The target is a DUF3892 domain-containing protein from Alphaproteobacteria.

Target sequence: MGAFQVTCHKPDNDDRDRRLQGVGGPGGGGWYRTIDAMITLIKGGDQFWTVDQKGNSVWIIVAERNGREYIKTQSDGLEPNNLLALPVCP

Starting nanobody, numbered sequentially along the chain: QVQLVESGGSLVQPGGSLRLSCAASGRTFGLRIVGWFRQAPGKEREFVAAIRLSDGSTNYADSAKGRFTLSRDNTKNTVYLQMNSLKPDDTAVYYCAAGYAIGPSREEEDYLYWGQGTQVTVSS

Computed backbone of the complex, before any changes:
């Protein structure tokens, strides 16, 4: 079971439910995964985290909106999805 | 796929107790959390309580604190909601739900699988 940092995102401005095409991180010279790949990995037991705008480490989880699965940071129910605030992946 | 089946709902008098069960089957490996939600007639579905399966840590809605207790039996893939000191305001259909959030989340979006519900009625 691994724990991997996400440091960038690729937005999907036309997909209102998911808001993202994918995310990426620094390991292995840089990696990128689509949202569907991330969902599969999280359900398989891999853990992903990112640093929010306040500098705190936050976990990335699978969630569902309008019948569609997506990923978000887990919060106390009050914070926006911090993945959208990450830099765009190269 | 994961299937969730609630049981234990019934008619009780105010001040009474009930124990609800949520049994999970199918591809249950990797599930991290189970939560209970409820919906009274004419109201939005609301969070009741949630438990993290790995360590038993819990999160309770204010309306449930002190009266309801969650527990788990991982050998049976079952979560229990013990409801004490029931009030007419607790009348609702109770749903269990499961997901892959890290902690016991109060957000419906964090739950991917839902049971069909069990009716709890507290007569006034």
């Amino acid at each position: 079971m691994g724990a991997f940092q996400v440091t960038c995102h690729k937005p999907d401005n036309d997909d209102r439910d998911r808001r993202l095409q994918g995310v990426g991180g620094p390991g292995g010279g840089g990696w990128y995964r689509t949202i569907d790949a991330m969902i599969t990995l999280i359900k398989g037991g891999d853990q992903f985290w990112t640093v929010d705008q306040k500098g705190n480490s936050v976990w990335i989880i699978v969630a569902e909106r309008n019948g569609r699965e997506y990923i978000k940071t887990q919060s106390d129910g009050l914070e926006p999805n911090n993945l959208l605030a990450l830099p765009v992946c190269p | 796929q994961v299937q969730l089946v609630e049981s234990g709902g019934s008619l009780v008098q105010p001040g009474g107790s009930l124990r609800l069960s949520c049994a999970a089957s199918g591809r249950t490996f990797g599930l991290r959390i189970v939560g209970w939600f409820r919906q009274a007639p004419g109201k939005e579905r609301e969070f009741v309580a949630a438990i993290r399966l790995s360590d038993g840590s819990t999160n309770y809605a204010d309306s449930a604190k002190g009266r309801f207790t969650l527990s788990r039996d991982n050998t049976k893939n079952t979560v229990y909601l013990q409801m004490n000191s029931l009030k007419p305001d607790d009348t609702a259909v109770y749903y269990c739900a499961a997901g892959y959030a890290i902690g016991p989340s109060r957000e419906e979006e964090d739950y991917l699988y839902w049971g069909q519900g069990t009716q709890v009625t507290v007569s006034s």

All structures and binding effects here are predictions from computer models of the interface, and none has been measured.

In trial 1, the predicted binding call for L112K is a loss against the starting design, which serves as the reference. L112 sits in the nanobody's CDR3 loop and rests against target V62, A63 and E69. Lysine might seem a good partner for that glutamate, but the variant has no reliable modelled position on the target. A branched, nonpolar side chain probably suits the valine and alanine better than a flexible, charged one. Leucine stays.

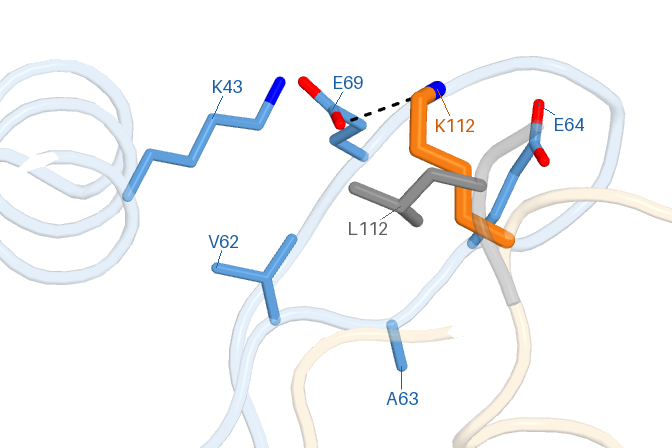
L112K near target V62, A63, E64 and E69, with the old side chain in gray, the new one in orange and the target's residues in blue. Here and below, any dashes link polar atoms that lie close in one sampled model; the text counts only contacts that most of the models share.

If trial 2's M102I-free combination of I102M, G103L and E109Y is applied to CDR3, binding is predicted to go up. M102 keeps the isoleucine's contact with target W59 and its backbone hydrogen bond to Q74, and also reaches Q47. L103 preserves the glycine's backbone hydrogen bond to Q74. Position 109 gives up more: glutamate has a backbone hydrogen bond with target E64, a salt bridge with R65 and a hydrogen bond to Y70, whereas tyrosine only grazes A63, K72, G77 and L78 in this model. Methionine's longer reach could be helping, but the replacements arrive together and none can take the credit alone. All three enter the new reference.

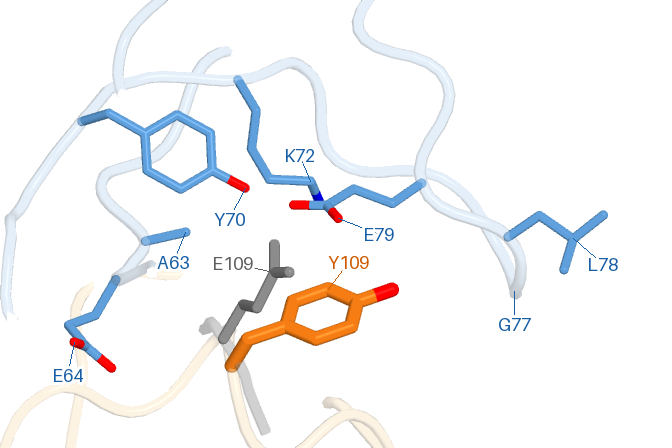
E109Y among target A63, E64, Y70, K72, G77, L78 and E79.

With A101Y in trial 3, predicted binding comes out far weaker than for the reference. A101, in CDR3, tucks its methyl group against target I61 and Q74, and with tyrosine there the model cannot place the binder with any certainty. The likely trouble is space, since a large ring is hard to fit where the loop already lies close to the target. Alanine is kept.

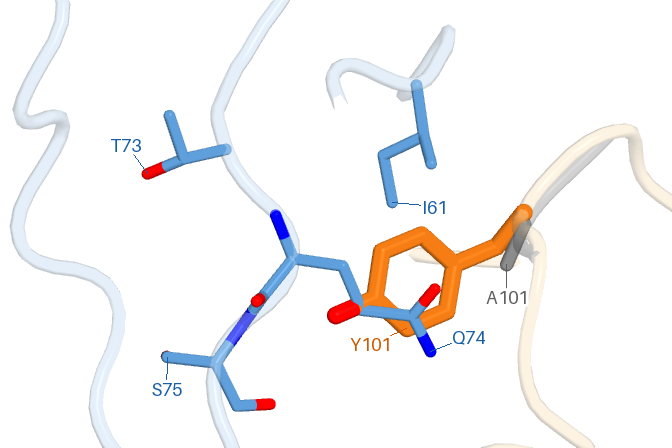
A101Y laid onto the earlier design's pose, beside target I61, T73, Q74 and S75.

Assuming the binder acquires F29A, S105V and Y113P in trial 4, the complex is expected to be much less stable. F29 in CDR1 brushes target K43 and G44, while in CDR3, S105 lightly touches Q74 and Y113 hydrogen-bonds to K43. The variant yields no dependable arrangement of the two proteins. It loses aromatic bulk at 29, a small polar group at 105 and the hydrogen-bonding side chain at 113, where proline also constrains the backbone. Any of these could matter, and none is carried forward.

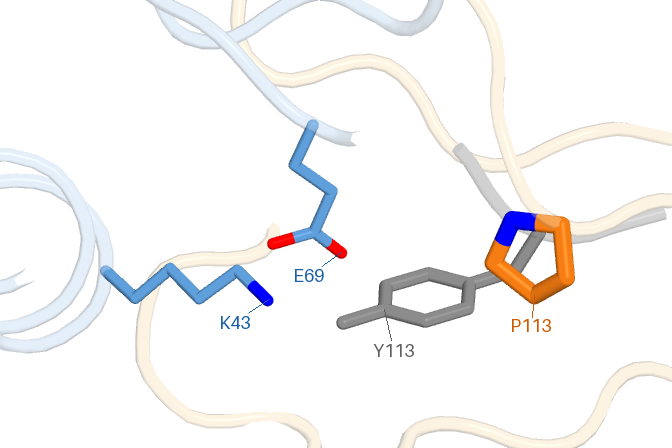
Y113P laid onto the earlier design's pose, with target K43 and E69.

Trial 5's Y100D variant is predicted to bind far less avidly than the reference. Y100, in CDR3, lies against K43 in a target helix, and the aspartate version finds no convincing fit. Although lysine ends in a positive charge, most of its side chain is a hydrocarbon stalk that can rest on an aromatic ring. Aspartate offers the opposite charge but presumably cannot replace that broad surface, so tyrosine remains.

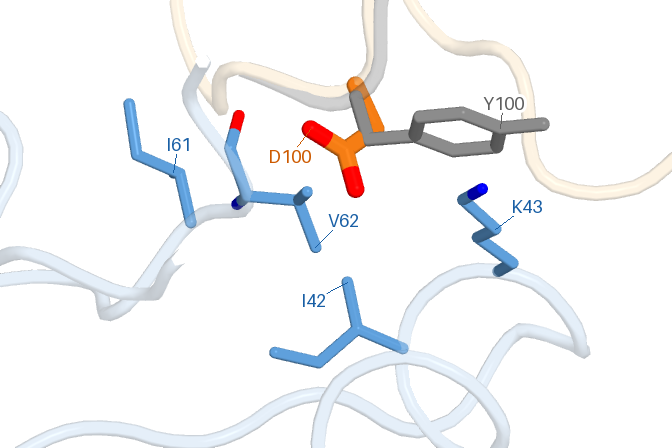
Y100D laid onto the earlier design's pose, near target I42, K43, I61 and V62.

In trial 6, the computed call for D110I is a large loss of binding. D110 in CDR3 both leans on target I61 and forms a salt bridge with K72. Isoleucine could in principle suit I61, but it cannot pair with the lysine, and the binder's placement becomes uncertain. This suggests that the charge pair is worth more than extra nonpolar surface here. The reference keeps its aspartate.

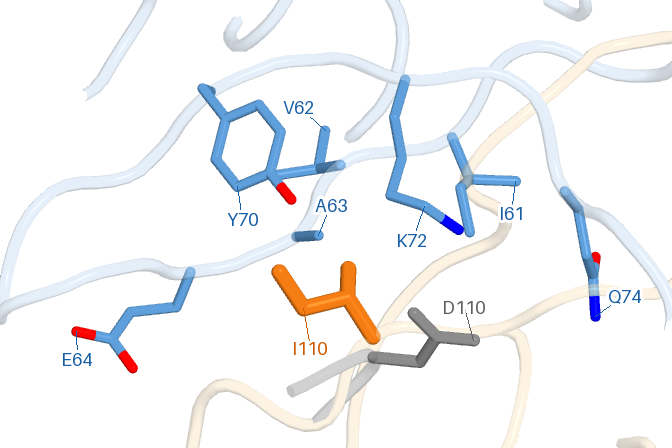
D110I laid onto the earlier design's pose, with target I61, Y70, K72 and Q74 among its neighbors.

If M102L is applied in trial 7, binding is expected to go down. M102 spans target Q47 and W59 while its backbone hydrogen-bonds to Q74, and the leucine variant gives no trustworthy model of the complex. Both residues are hydrophobic, so shape is the more likely issue. Methionine is unbranched and can bend along a tryptophan ring, while leucine is shorter and forked. Methionine is retained.

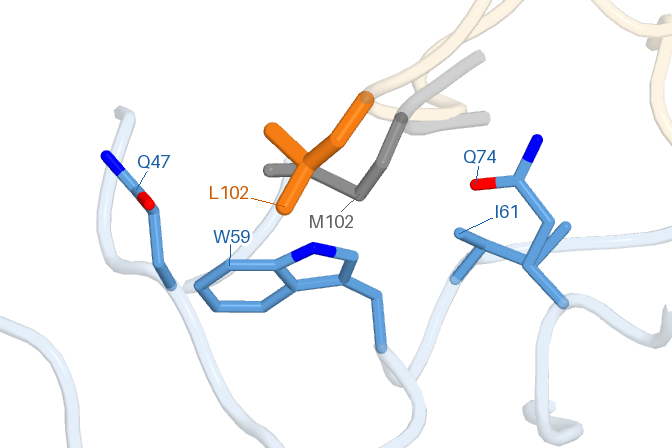
M102L beside target Q47, W59, I61 and Q74.

With Y100G in trial 8, modelled binding comes out much weaker than for the reference. Glycine removes the side chain that meets target K43 and makes the CDR3 backbone more flexible, and no clear binding geometry emerges. Since no charge is introduced this time, the missing ring looks like the common thread with Y100D. The replacement is dropped.

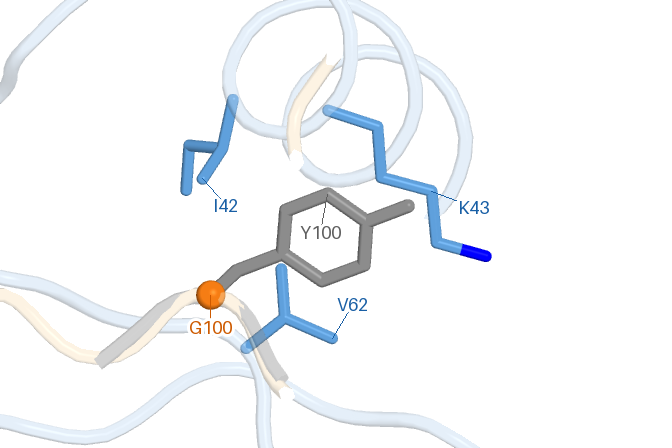
Y100G laid onto the earlier design's pose, near target I42, K43 and V62.

Assuming the binder takes on S105L in trial 9, the predicted complex is far less stable. S105 makes only a glancing contact with target Q74, yet with leucine the model no longer settles on a way for the proteins to meet. So faint a contact does not explain so large an effect. Perhaps a small polar residue supports the shape of CDR3, which would also be consistent with trial 4, where valine occupies this position. Serine stays.

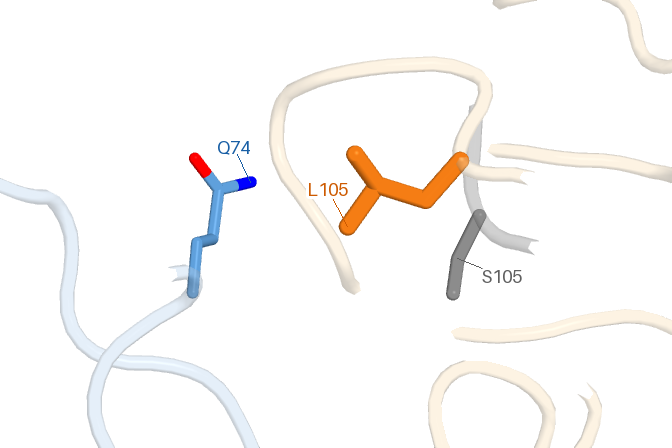
S105L next to target Q74.

The E107T variant of trial 10 is predicted to bind far more avidly than the reference. E107, in CDR3, just skims target G77, and threonine makes no consistent contact with the target at all, so the contacts leave this gain unexplained. One possibility is that removing a negative charge from an acidic stretch of the loop eases repulsion or helps the loop hold its shape. T107 joins the reference.

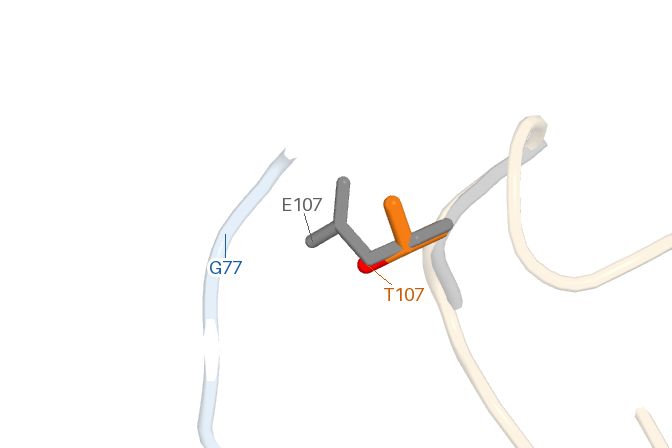
E107T next to target G77.

For G30S in trial 11, the predicted binding call is a gain. G30 in CDR1 is only in passing contact with target K43, whereas serine forms a hydrogen bond to that residue's backbone. K43 lies near the end of a helix, where backbone carbonyls often have room for another partner, and a short hydroxyl side chain is well suited to reach one. That added bond is the probable source of the improvement, and S30 is carried forward.

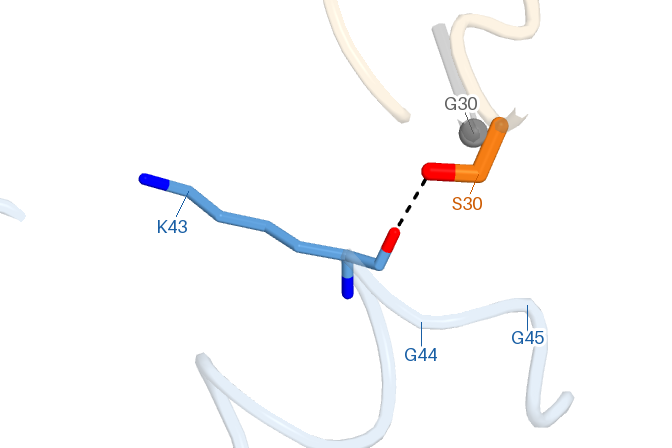
G30S beside target K43, G44 and G45.

If Y109F is applied in trial 12, binding is predicted to drop sharply. In the current reference, Y109 forms a backbone-to-backbone hydrogen bond with target E64 and rests against L78. Phenylalanine loses both and merely brushes A63 and E64. The only chemical difference is the hydroxyl, so a polar tip may help seat this residue and keep its backbone aligned with the target strand, although the hydroxyl has no evident target partner of its own. Tyrosine stays in the reference.

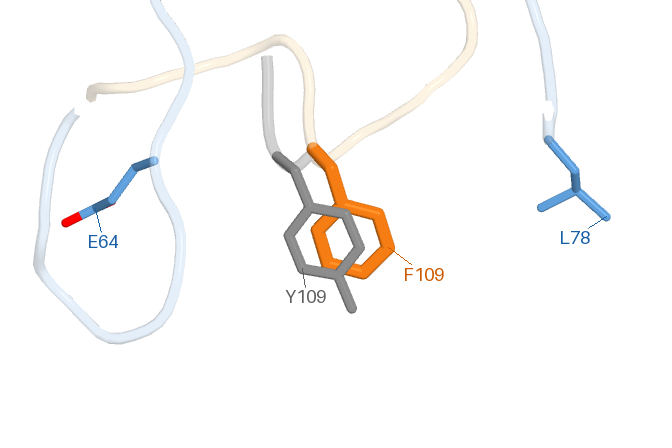
Y109F with target E64 and L78.

With S105P in trial 13, computed binding comes out far weaker than for the reference. Proline grazes target Q74 just as serine does, but farther along CDR3 the backbone hydrogen bond between Y109 and target E64 disappears. Proline's restricted backbone plausibly reshapes the loop, showing how a replacement can act away from its own contacts. As with leucine, the result suggests that the loop depends on serine here, and it is kept.

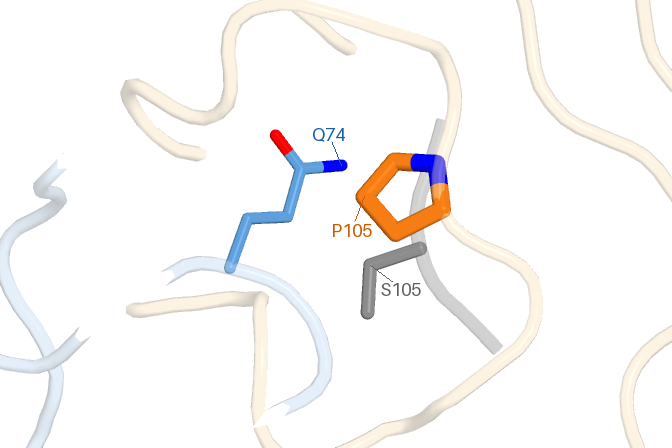
S105P next to target Q74.

Assuming the binder acquires Y100M in trial 14, the complex is expected to be much less stable. Methionine is sizeable and hydrophobic, yet when it replaces the tyrosine lying against target K43, the binder has no well-defined modelled position. Taken with aspartate and glycine, this points to a need for tyrosine's flat ring, and possibly its hydroxyl, which general greasiness does not meet. Y100 is retained.

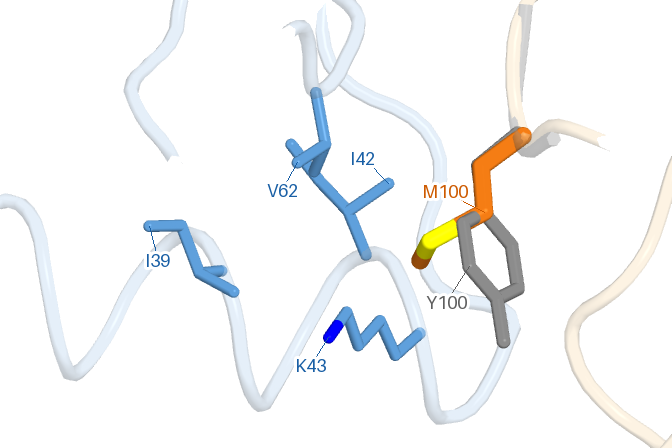
Y100M laid onto the earlier design's pose, near target I39, I42, K43 and V62.

Trial 15's Y109E variant is predicted to bind more avidly than the reference. This restores the starting residue, which keeps the backbone hydrogen bond with target E64 and trades tyrosine's contact with L78 for contact with E64 and R65. Its carboxylate also regains the salt bridge with R65 and the hydrogen bond to Y70, which probably explains why glutamate beats tyrosine, itself ahead of nonpolar phenylalanine. In hindsight, the gain in trial 2 likely comes from I102M, G103L or both, in spite of E109Y. E109 enters the reference.

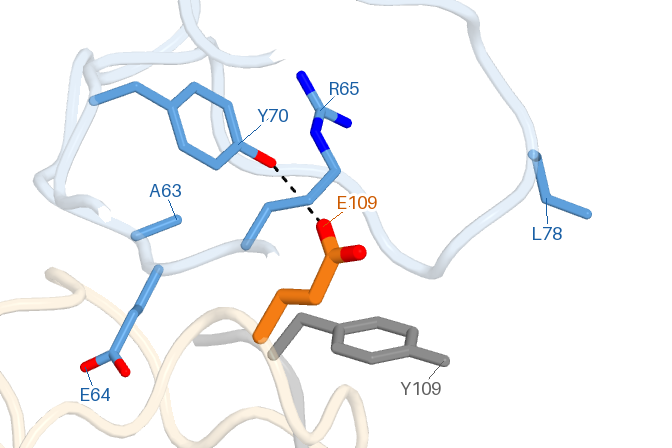
Y109E among target A63, E64, R65, Y70 and L78.

In trial 16, the predicted call for A101F is a large loss of binding. A101 sits against target I61, which would ordinarily be a good partner for phenylalanine, but the variant cannot be placed reliably on the target. Tyrosine fares similarly, so the bulk of the ring is the likely problem, with or without a hydroxyl. Alanine stays.

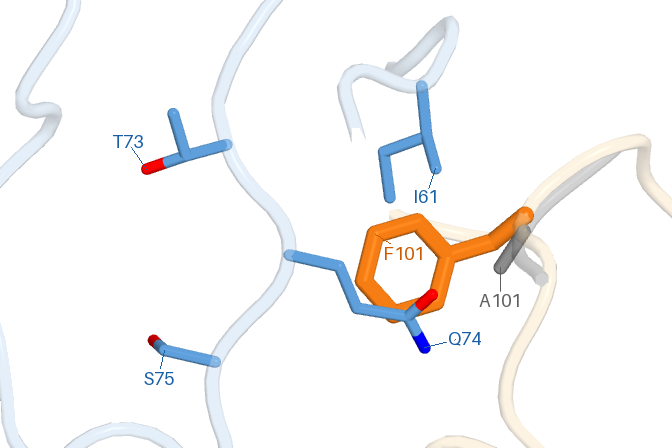
A101F laid onto the earlier design's pose, beside target I61, T73, Q74 and S75.

The best design overall is the one from trial 15, which differs from the start by G30S, I102M, G103L and E107T. It is predicted to bind far better than the starting nanobody, and its interface is modelled with confidence.

Final sequence: QVQLVESGGSLVQPGGSLRLSCAASGRTFSLRIVGWFRQAPGKEREFVAAIRLSDGSTNYADSAKGRFTLSRDNTKNTVYLQMNSLKPDDTAVYYCAAGYAMLPSRTEEDYLYWGQGTQVTVSS

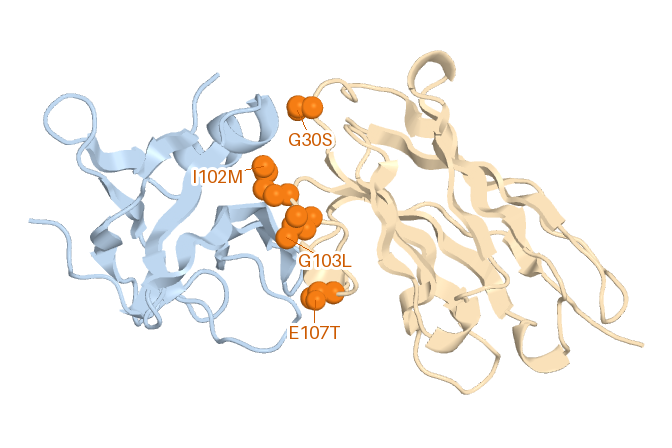
The whole final complex, with the target in pale blue, the binder in pale orange and the side chains that differ from the start as orange spheres.

For this target, the predictions favor an interface carried mainly by CDR3, with nonpolar side chains of the right shape. That means tyrosine at binder position 100 against target K43, a small alanine at 101 against I61, flexible methionine at 102 across Q47 and W59, and leucine at 112 against V62, A63 and E64. The backbone at 102 and 103 hydrogen-bonds to target Q74, which L103 also rests against, though that leucine is never tested alone.

They also favor acidic residues where a positive partner is waiting: binder E109 for target R65, with hydrogen bonds to Y70 and the E64 backbone, and binder D110 for target K72. At 107, where glutamate has no such partner on the target, threonine does much better. In CDR1, a small hydrogen-bonding serine at 30 engages the target backbone at K43, while R32, unchanged throughout, does the same at G45.

The changes to avoid, on these predictions, are removing the ring at 100, adding one at 101, swapping methionine for leucine at 102, making 109 or 110 nonpolar, and putting lysine at 112. Serine at 105 is also best left in place, despite how little of the target it touches.